# Reading a Minibinder Interface on a Stress-Response A/B Barrel Protein

## The starting design and its seat

The target is the stress-response A/B barrel domain-containing protein from *Acrocarpospora pleiomorpha*; the sequence used may be one domain of it.

Target sequence: MLEINVANADEFAGRSTDRRRVMSIIDHILERKWRIAAELPHEEVAMLIHCVTLKFRDSASAADIETFAQAVAALPGRLDFPIRTRQGRDLGERPANADYAIVTEFETLEDFNAYLVHPAHLALPREPVESMQSVQFRVKVPDA

The binder is a minibinder of 64 residues built from three helices.

Starting design: FEYLQKLFRRYLKANYSSEKTQERLFKIAQSGLRAYYDERAAKGLDGEDDQDDLFDDIVERMQL

Folding the sequences together gives this model.
């Protein structure tokens, strides 16, 4: 018995992909995650973490990956608000893992939203990236 | 460029429930959308079919 049919976008992709359908499904999923995060108390001092895991294309050269990594490392200096980013390759011990991770700390949701659409972010040389997933969550800021 | 902005407004409406949030993100995004569009329009990629493709790429880039 097979019926893992949570993503029904394939039903429409067989004839033609309707962008509105796909965007509606994505919106439902993202709205739930966004709604949960929006319920966190603003009174608590918290930092926003944007955690990305990604896989590189098999065709990606080491030079292309290095260019991508350098562009990511340069992002803090190109924004007018503070971020801290860390990145690195997966340890390579578990075959189901992604290839690379980028973890970025933001002071506010407003800064994260500005980052998403910032020209420097949109211009990242993502050619070597095949796929990615991300999560945004809050952590308590240590006493500083 | 107006068509690309219309697509982005529809994206925001589909992905954010608050109209206030949608308006704020649209305002923040406009300079980036303009820069991205102008780069492609200089290459002649400014038709509506081209702007659909540009928008799909923008959405992918936003995931990083």
């Amino acid at each position: 018995m097979l019926e893992i049919n949570v993503a029904n976008a394939d039903e429409f992709a067989g004839r033609s992909t309707d962008r509105r359908r796909v965007m509606s499904i994505i919106d439902h999923i993202l709205e739930r995650k966004w709604r949960i995060a929006a319920e966190l108390p603003h009174e608590e001092v918290a930092m926003l973490i944007h955690c990305v895991t990604l896989k590189f294309r098999d065709s990606a050269s080491a030079a292309d990956i290095e260019t991508f990594a350098q562009a990511v490392a340069a992002l803090p200096g190109r924004l007018d608000f503070p971020i801290r980013t860390r990145q690195g390759r997966d340890l390579g011990e578990r075959p189901a893992n992604a290839d690379y991770a980028i973890v970025t700390e933001f002071e506010t949701l407003e800064d994260f939203n500005a980052y998403l659409v910032h020209p420097a972010h949109l211009a990242l040389p993502r050619e070597p990236v095949e796929s990615m997933q991300s999560v945004q969550f809050r952590v308590k800021v240590p006493d500083a | 460029f107006e068509y690309l902005q219309k697509l982005f407004r529809r994206y925001l409406k589909a992905n954010y429930s608050s109209e206030k949030t949608q308006e704020r993100l649209f305002k923040i995004a406009q300079s980036g959308l303009r820069a991205y569009y102008d780069e492609r329009a200089a290459k002649g990629l400014d038709g509506e079919d081209d702007q659909d493709d540009l928008f799909d790429d923008i959405v992918e880039r936003m995931q990083l």

The binder's helices 2 and 3 do most of the touching. On helix 2, R24 formed a salt bridge with the target's E110, L25 packed against N113, I28 against A114 and V117, and A29 against V117. On helix 3, D57 and E60 formed salt bridges with the target's R126, the R61 side chain hydrogen-bonded to the backbone of L122 and L124, M62 packed against L116, and Q63 against M132. The last residue, L64, hydrogen-bonded to the target's H50 through its own backbone, while its side chain sat among F68, H121, L124 and M132.

The structures, and every gain or loss in binding described below, come from a prediction model and not from a laboratory test. Each candidate carries one or two edits and is compared with the incumbent, the best design so far. The starting design is the first incumbent.

## Helix 3 beside the 122–126 loop

The first candidate carried R61Y. In the incumbent, R61 lay against the target's L122 and R126, and its side chain hydrogen-bonded to the backbone of L122 and L124.

Binding of the target by this binder after R61Y was predicted to remain comparable, so the incumbent stayed. Y61 packed only against R126, and the D57 salt bridge with R126 disappeared. The pose shifted, however, and the binder's Y16 gained packing and a hydrogen bond with the target's N113, while I28 reached H118. These new contacts may have offset the lost ones.

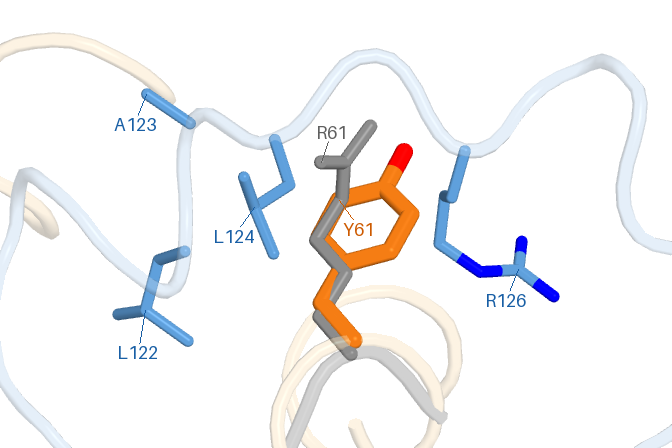
Close-up of R61Y, with the old side chain in gray, the new one in orange, and the target's L122, A123, L124 and R126 in blue. Each close-up shows one of several predicted models, with close polar atoms joined by dashes; the text follows the consensus of the predictions, so the two can differ.

## The P119 corner and the outer face of helix 1

The next candidate joined G32L + D56Y. G32, on helix 2, only grazed the target's P119; D56, on helix 3, had no steady contact with the target.

When G32L + D56Y was introduced, the complex with the target was predicted to be weaker, and neither edit was kept. The model gave no reliable placement for either new side chain, so the contacts do not explain the loss. Leucine is much bulkier than glycine, which may matter so close to P119, but the pair was tried only together.

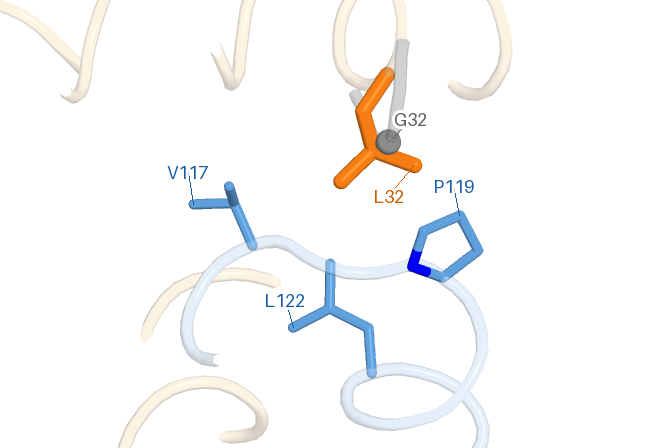
Close-up of G32L, with the target's V117, P119 and L122.

Another candidate carried Y11R. Y11 sits on helix 1 and had no steady contact with the target.

For the Y11R variant, the interface with the target was predicted to bind no differently, and the edit was not carried forward. R11 formed a salt bridge with the target's D27, as opposite charges would allow, and packed against L30. In the shifted pose, Y16 hydrogen-bonded to the target's N113 and T21 engaged E110. Against that, R61 lost its hydrogen bond to the backbone of L124 and L64 lost its packing on H121. The gains and losses seem to have roughly cancelled.

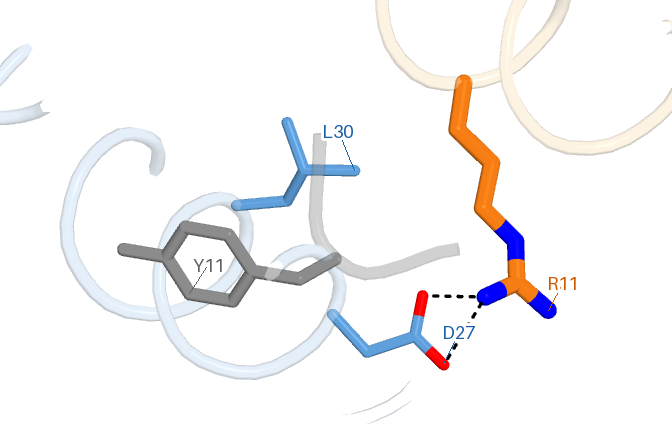
Close-up of Y11R, with the old binder laid onto the new pose and the target's D27 and L30 shown.

G32L then returned with a different partner, as G32L + D56W. The old residues were those already described: G32 grazing the target's P119, and D56 without a steady contact.

Binding of the target by this binder after G32L + D56W was predicted to deteriorate, and the incumbent stayed. Again neither new side chain could be placed with confidence. Both pairs contained G32L and both replaced the charged D56 with a large aromatic residue, so the cost could lie with either position or with both.

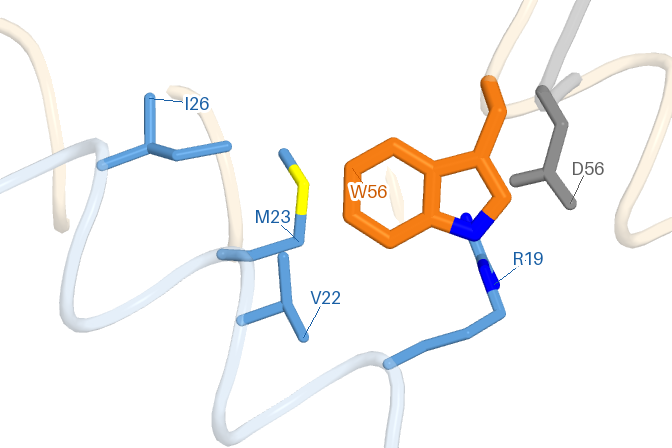
Close-up of D56W, with the variant laid onto the earlier design's pose and the target's R19, V22, M23 and I26 shown.

## The C-terminal side chain

This candidate joined R40Y + L64F. R40, on helix 2, had no steady contact with the target. L64 held H50 through its backbone and packed against F68, H121, L124 and M132.

When R40Y + L64F was introduced, the complex with the target was predicted to be tighter, and both edits were carried forward. F64 kept the backbone hydrogen bond to H50 and packed against the target's F68, H121, R126, V129 and M132. Phenylalanine is large and nonpolar, which plausibly suits this mostly nonpolar site. Elsewhere, Y16 packed against N113, I28 against H118, and the Y36 side chain hydrogen-bonded to the backbone of L122. Y40 still made no steady contact, yet the pair cannot be divided, so neither edit earns the credit alone.

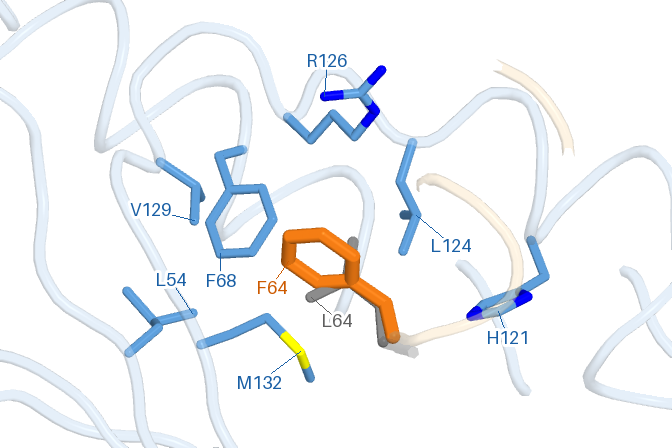
Close-up of L64F, with the target's L54, F68, H121, L124, R126, V129 and M132.

## The middle of helix 2

The next candidate joined I28S + S31E. I28 packed against the target's A114, V117 and H118; S31 only brushed P119.

For the I28S + S31E variant, the interface with the target was predicted to bind much worse, and neither edit was kept. No trustworthy placement emerged for either side chain. A likely contributor is the exchange of a nonpolar isoleucine for a small, polar serine beside A114 and V117, though the added charge at position 31 may also have hurt.

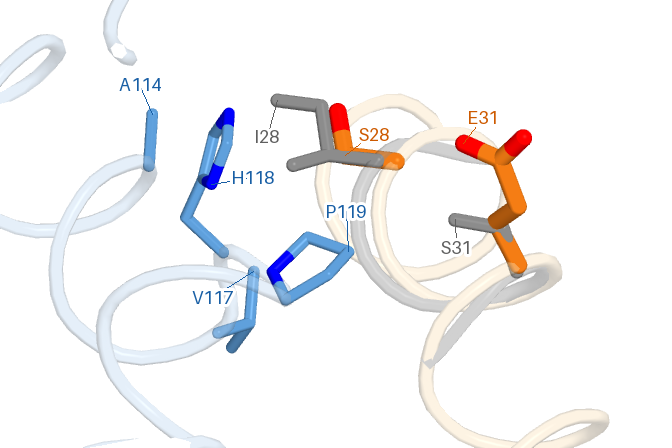
Close-up of I28S + S31E, with the variant laid onto the earlier design's pose and the target's A114, V117, H118 and P119 shown.

Further along the helix, a candidate joined Y36V + I58K. Y36 packed against the target's L122 and hydrogen-bonded to its backbone; I58, on helix 3, lightly touched the same leucine.

Binding of the target by this binder after Y36V + I58K was predicted to deteriorate sharply, and the incumbent stayed. The new side chains had no dependable position. One plausible cause is the charged lysine brought close to nonpolar L122, but the two edits were not separated.

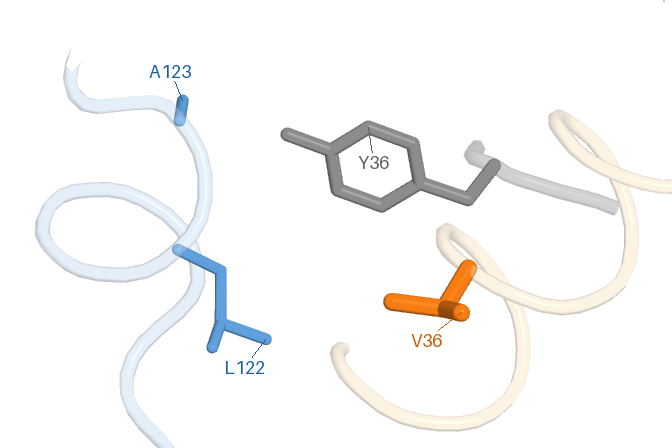
Close-up of Y36V, with the variant laid onto the earlier design's pose and the target's L122 and A123 shown.

## The C-terminus and position 36

This candidate joined D52E + F64L. D52, on helix 3, had no steady contact with the target. F64 packed against F68, H121, R126, V129 and M132, with its backbone bonded to H50.

When D52E + F64L was introduced, the complex with the target was predicted to be tighter, and both edits were carried forward. L64 kept the backbone bond to H50 and packed against the target's F68, L124 and M132, while M62 packed against L116. E52 still made no steady contact. Leucine, like phenylalanine, is nonpolar, so either appears compatible with this site; the gain itself cannot be assigned to one edit.

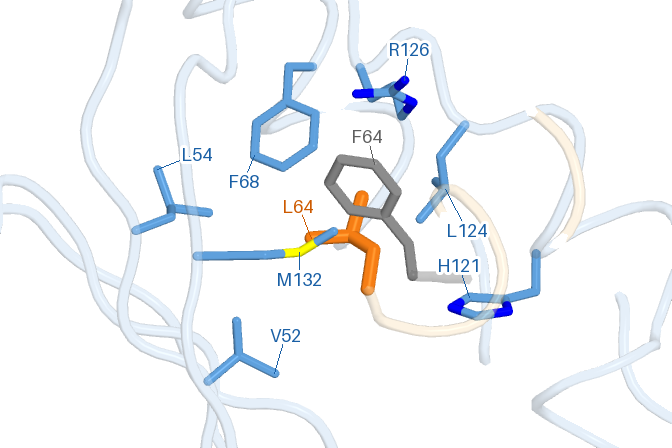
Close-up of F64L, with the target's V52, L54, F68, H121, L124, R126 and M132.

A single edit followed, Y36L. Y36 still packed against the target's L122 and hydrogen-bonded to its backbone.

For the Y36L variant, the interface with the target was predicted to bind better, and L36 became part of the incumbent. The new leucine only skimmed L122, and the hydrogen bond was gone. L64 gained packing on the target's H121 and a backbone hydrogen bond to Y115, while M62 lost its packing on V117. The local contacts became fewer, so they do not explain the gain; the changes at L64 may have helped.

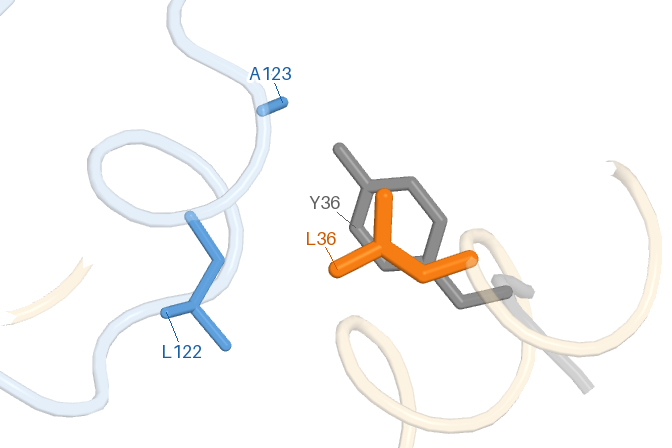
Close-up of Y36L, with the target's L122 and A123.

## The 47 loop, the N-terminus and position 16

The next candidate carried G47S, in the loop between helices 2 and 3. G47 had no steady contact with the target.

Binding of the target by this binder after G47S was predicted to remain comparable, and the incumbent kept its glycine. S47 made no steady contact either, which fits a small change away from the interface.

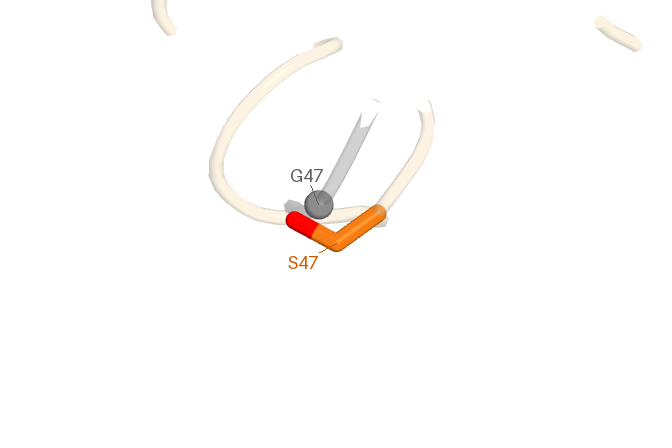
Close-up of G47S, where no target residue lies close enough to be drawn.

At the other end of the chain, a candidate carried F1M. F1 had no steady contact with the target.

When F1M was introduced, the complex with the target was predicted to be tighter, and M1 was carried forward. M1 touched nothing on the target. The pose shifted, and L64 lost its backbone hydrogen bond to Y115. Nothing in the contacts accounts for the gain.

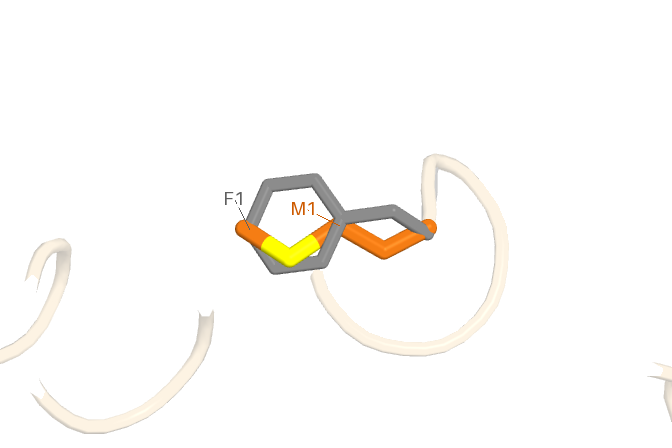
Close-up of F1M, with the old binder laid onto the new pose and no target residue close enough to be drawn.

Y16H came next. Y16, in the loop between helices 1 and 2, packed against the target's N113 and hydrogen-bonded to it.

For the Y16H variant, the interface with the target was predicted to bind no differently, and Y16 was retained. H16 still packed against N113, but the hydrogen bond was lost and the pose shifted. Histidine is also a polar aromatic residue, which may be why the exchange was tolerated.

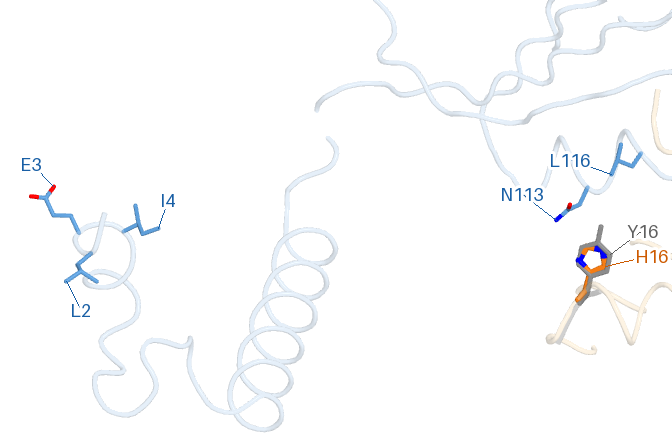
Close-up of Y16H, with the target's L2, E3, I4, N113 and L116.

## M62, I28 and their neighbors

This candidate joined A14L + M62A. A14, on helix 1, barely met the target's I29; M62, on helix 3, packed against L116.

Binding of the target by this binder after A14L + M62A was predicted to deteriorate, and neither edit was kept. L14 made no steady contact, and A62 had only faint contact with L116, H121 and L122. L64 also lost its packing on H121 and L124. Alanine is much smaller than methionine, so lost nonpolar contact at position 62 is a reasonable suspect, though A14L was present too.

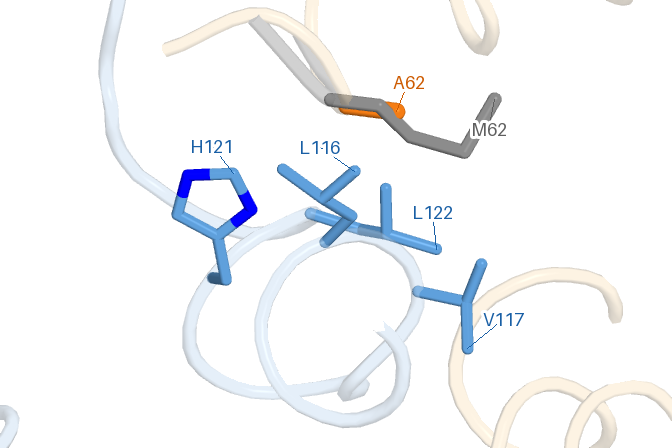
Close-up of M62A, with the target's L116, V117, H121 and L122.

The next candidate joined S17P + I28L. S17, in the loop before helix 2, had no steady contact with the target; I28 packed against A114, V117 and H118.

When S17P + I28L was introduced, the complex with the target was predicted to be far weaker, and the incumbent stayed. L28 kept only its packing on A114, and P17 made no steady contact. Leucine is as nonpolar as isoleucine but differently shaped, and the lost contacts with V117 and H118 suggest that it filled the site less well. On this evidence alone, S17P could share the blame.

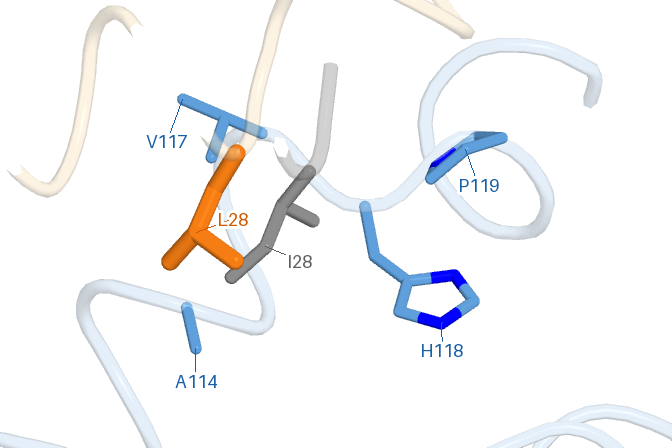
Close-up of I28L, with the target's A114, V117, H118 and P119.

S17P appeared again, now in S17P + D57E. S17 was still without a steady contact, and D57, on helix 3, formed a salt bridge with the target's R126.

For the S17P + D57E variant, the interface with the target was predicted to bind no differently, and neither edit was carried forward. E57 preserved the salt bridge, as its matching negative charge would allow. The shifted pose lost the R61 hydrogen bond to the backbone of L124, the M62 packing on L116 and the L64 packing on H121, and the contacts do not show what compensated. Since S17P was tolerated here, I28L looks the likelier source of the previous candidate's loss.

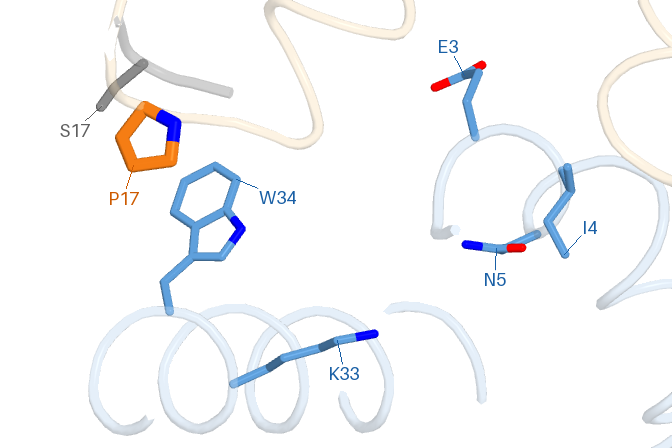
Close-up of S17P, with the target's E3, I4, N5, K33 and W34.

M62 was then edited alone, to M62N. In the incumbent it packed against the target's L116.

Binding of the target by this binder after M62N was predicted to deteriorate greatly, and M62 was retained. N62 had no reliable placement. Asparagine is polar and shorter than methionine, a poor match for nonpolar L116; with no second edit present, the predicted loss belongs to this position.

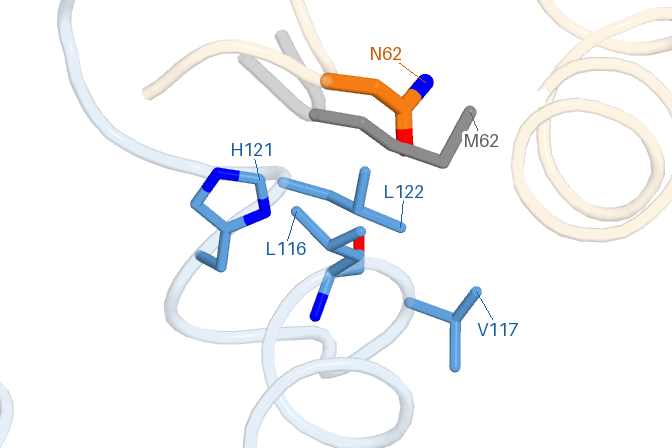
Close-up of M62N, with the target's L116, V117, H121 and L122.

## Charge at the two ends of the site

The next candidate carried R24Y. R24, on helix 2, packed against the target's E110 and formed a salt bridge with it.

When R24Y was introduced, the complex with the target was predicted to be weaker, and R24 stayed. Y24 no longer engaged E110 and merely grazed A114. Tyrosine lacks the positive charge needed to pair with glutamate, the probable reason for the loss.

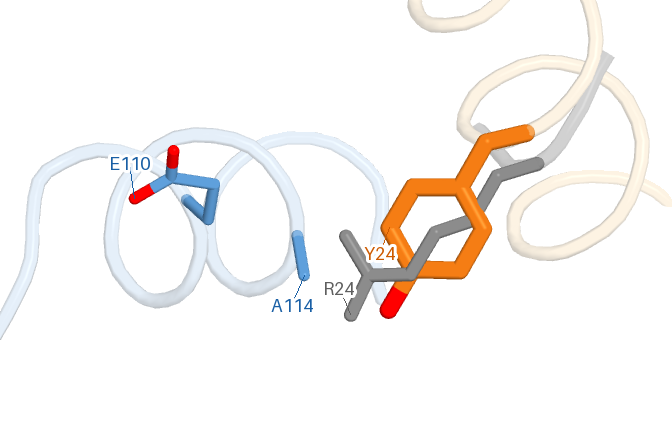
Close-up of R24Y, with the target's E110 and A114.

At the C-terminus, a candidate carried L64R. L64 packed against the target's F68, H121, L124, R126 and M132, with its backbone bonded to H50.

For the L64R variant, the interface with the target was predicted to bind much worse, and L64 was retained. R64 kept the backbone bond to H50 but packed only against R126 and M132. A positive charge among nonpolar side chains, and near the like charge of R126, probably suits this site badly.

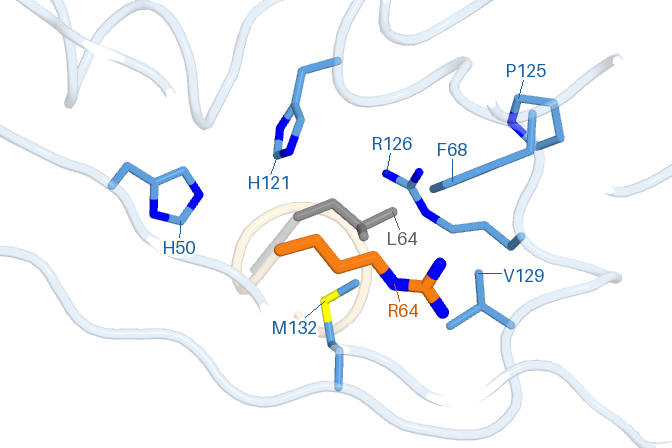
Close-up of L64R, with the target's H50, F68, H121, P125, R126, V129 and M132.

The next candidate joined M1F + D57E, the first edit restoring the starting residue. M1 had no steady contact with the target; D57 held its salt bridge with R126.

Binding of the target by this binder after M1F + D57E was predicted to deteriorate, and the incumbent stayed. E57 kept its salt bridge, but in the shifted pose E60 lost its own with R126, and R61 lost its hydrogen bond to the backbone of L124. D57E had been tolerated beside S17P, so M1F is the more likely cost, in keeping with the earlier gain from F1M.

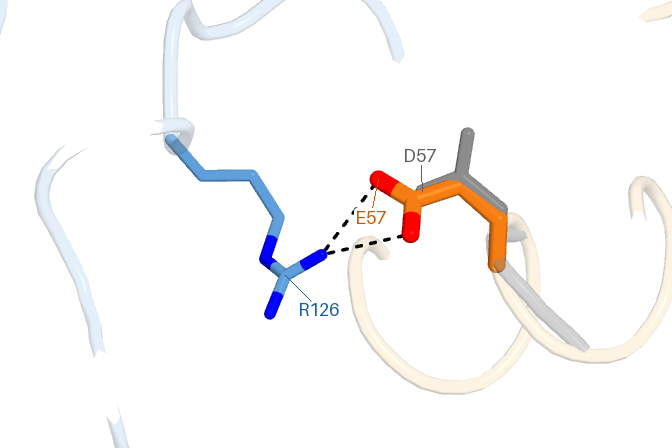
Close-up of D57E, with the old binder laid onto the new pose and the target's R126 shown.

## The design that remained

That candidate closed the series, leaving the F1M design as the best overall. It differs from the starting design by F1M + Y36L + R40Y + D52E; position 64 went from leucine to phenylalanine and back. It was predicted to bind far better than the starting design.

Final design: MEYLQKLFRRYLKANYSSEKTQERLFKIAQSGLRALYDEYAAKGLDGEDDQEDLFDDIVERMQL

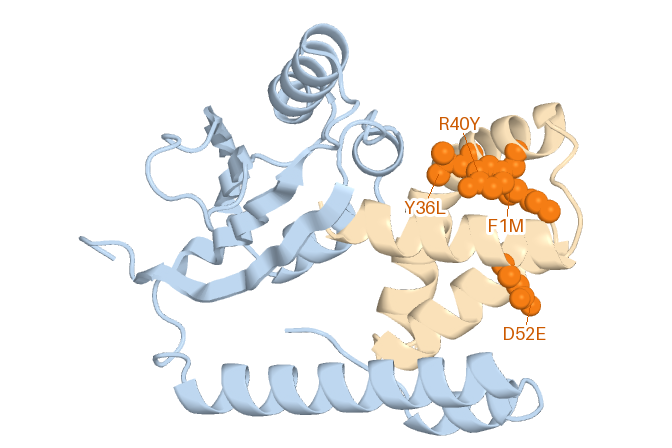
The whole final complex, with the target in pale blue, the binder in pale orange, and the side chains that differ from the start as orange spheres.

## What this target wants from a binder

The predictions favor a nonpolar core with charged contacts around it. Position 28 calls for isoleucine against the target's A114, V117 and H118: serine and leucine both came with large predicted losses, each beside another edit, though the leucine's partner was tolerated elsewhere. Position 62 wants methionine against L116. Asparagine alone was strongly unfavorable, and alanine was worse in a pair. Position 64 wants a nonpolar side chain, with leucine or phenylalanine acceptable and arginine strongly disfavored.

Around that core, charge should complement the target. Position 24 favors arginine opposite E110. Position 57 favors a negative charge facing R126, and aspartate or glutamate can supply it. Other positions are more forgiving: R61, which also sits near the like-charged R126, could become tyrosine, and Y16 could become histidine, without a clear predicted change.

Position 36 favors leucine over tyrosine, while valine was tried only beside I58K, in a pair that fared very badly. The predictions also advise against G32L combined with a large aromatic residue at 56, although which edit does the harm is unresolved. Methionine at position 1 was favored without touching the target, and R40Y and D52E arrived in favorable pairs without making contacts of their own. Those edits are worth keeping in this design, but they offer no clear rule of chemistry to carry to another.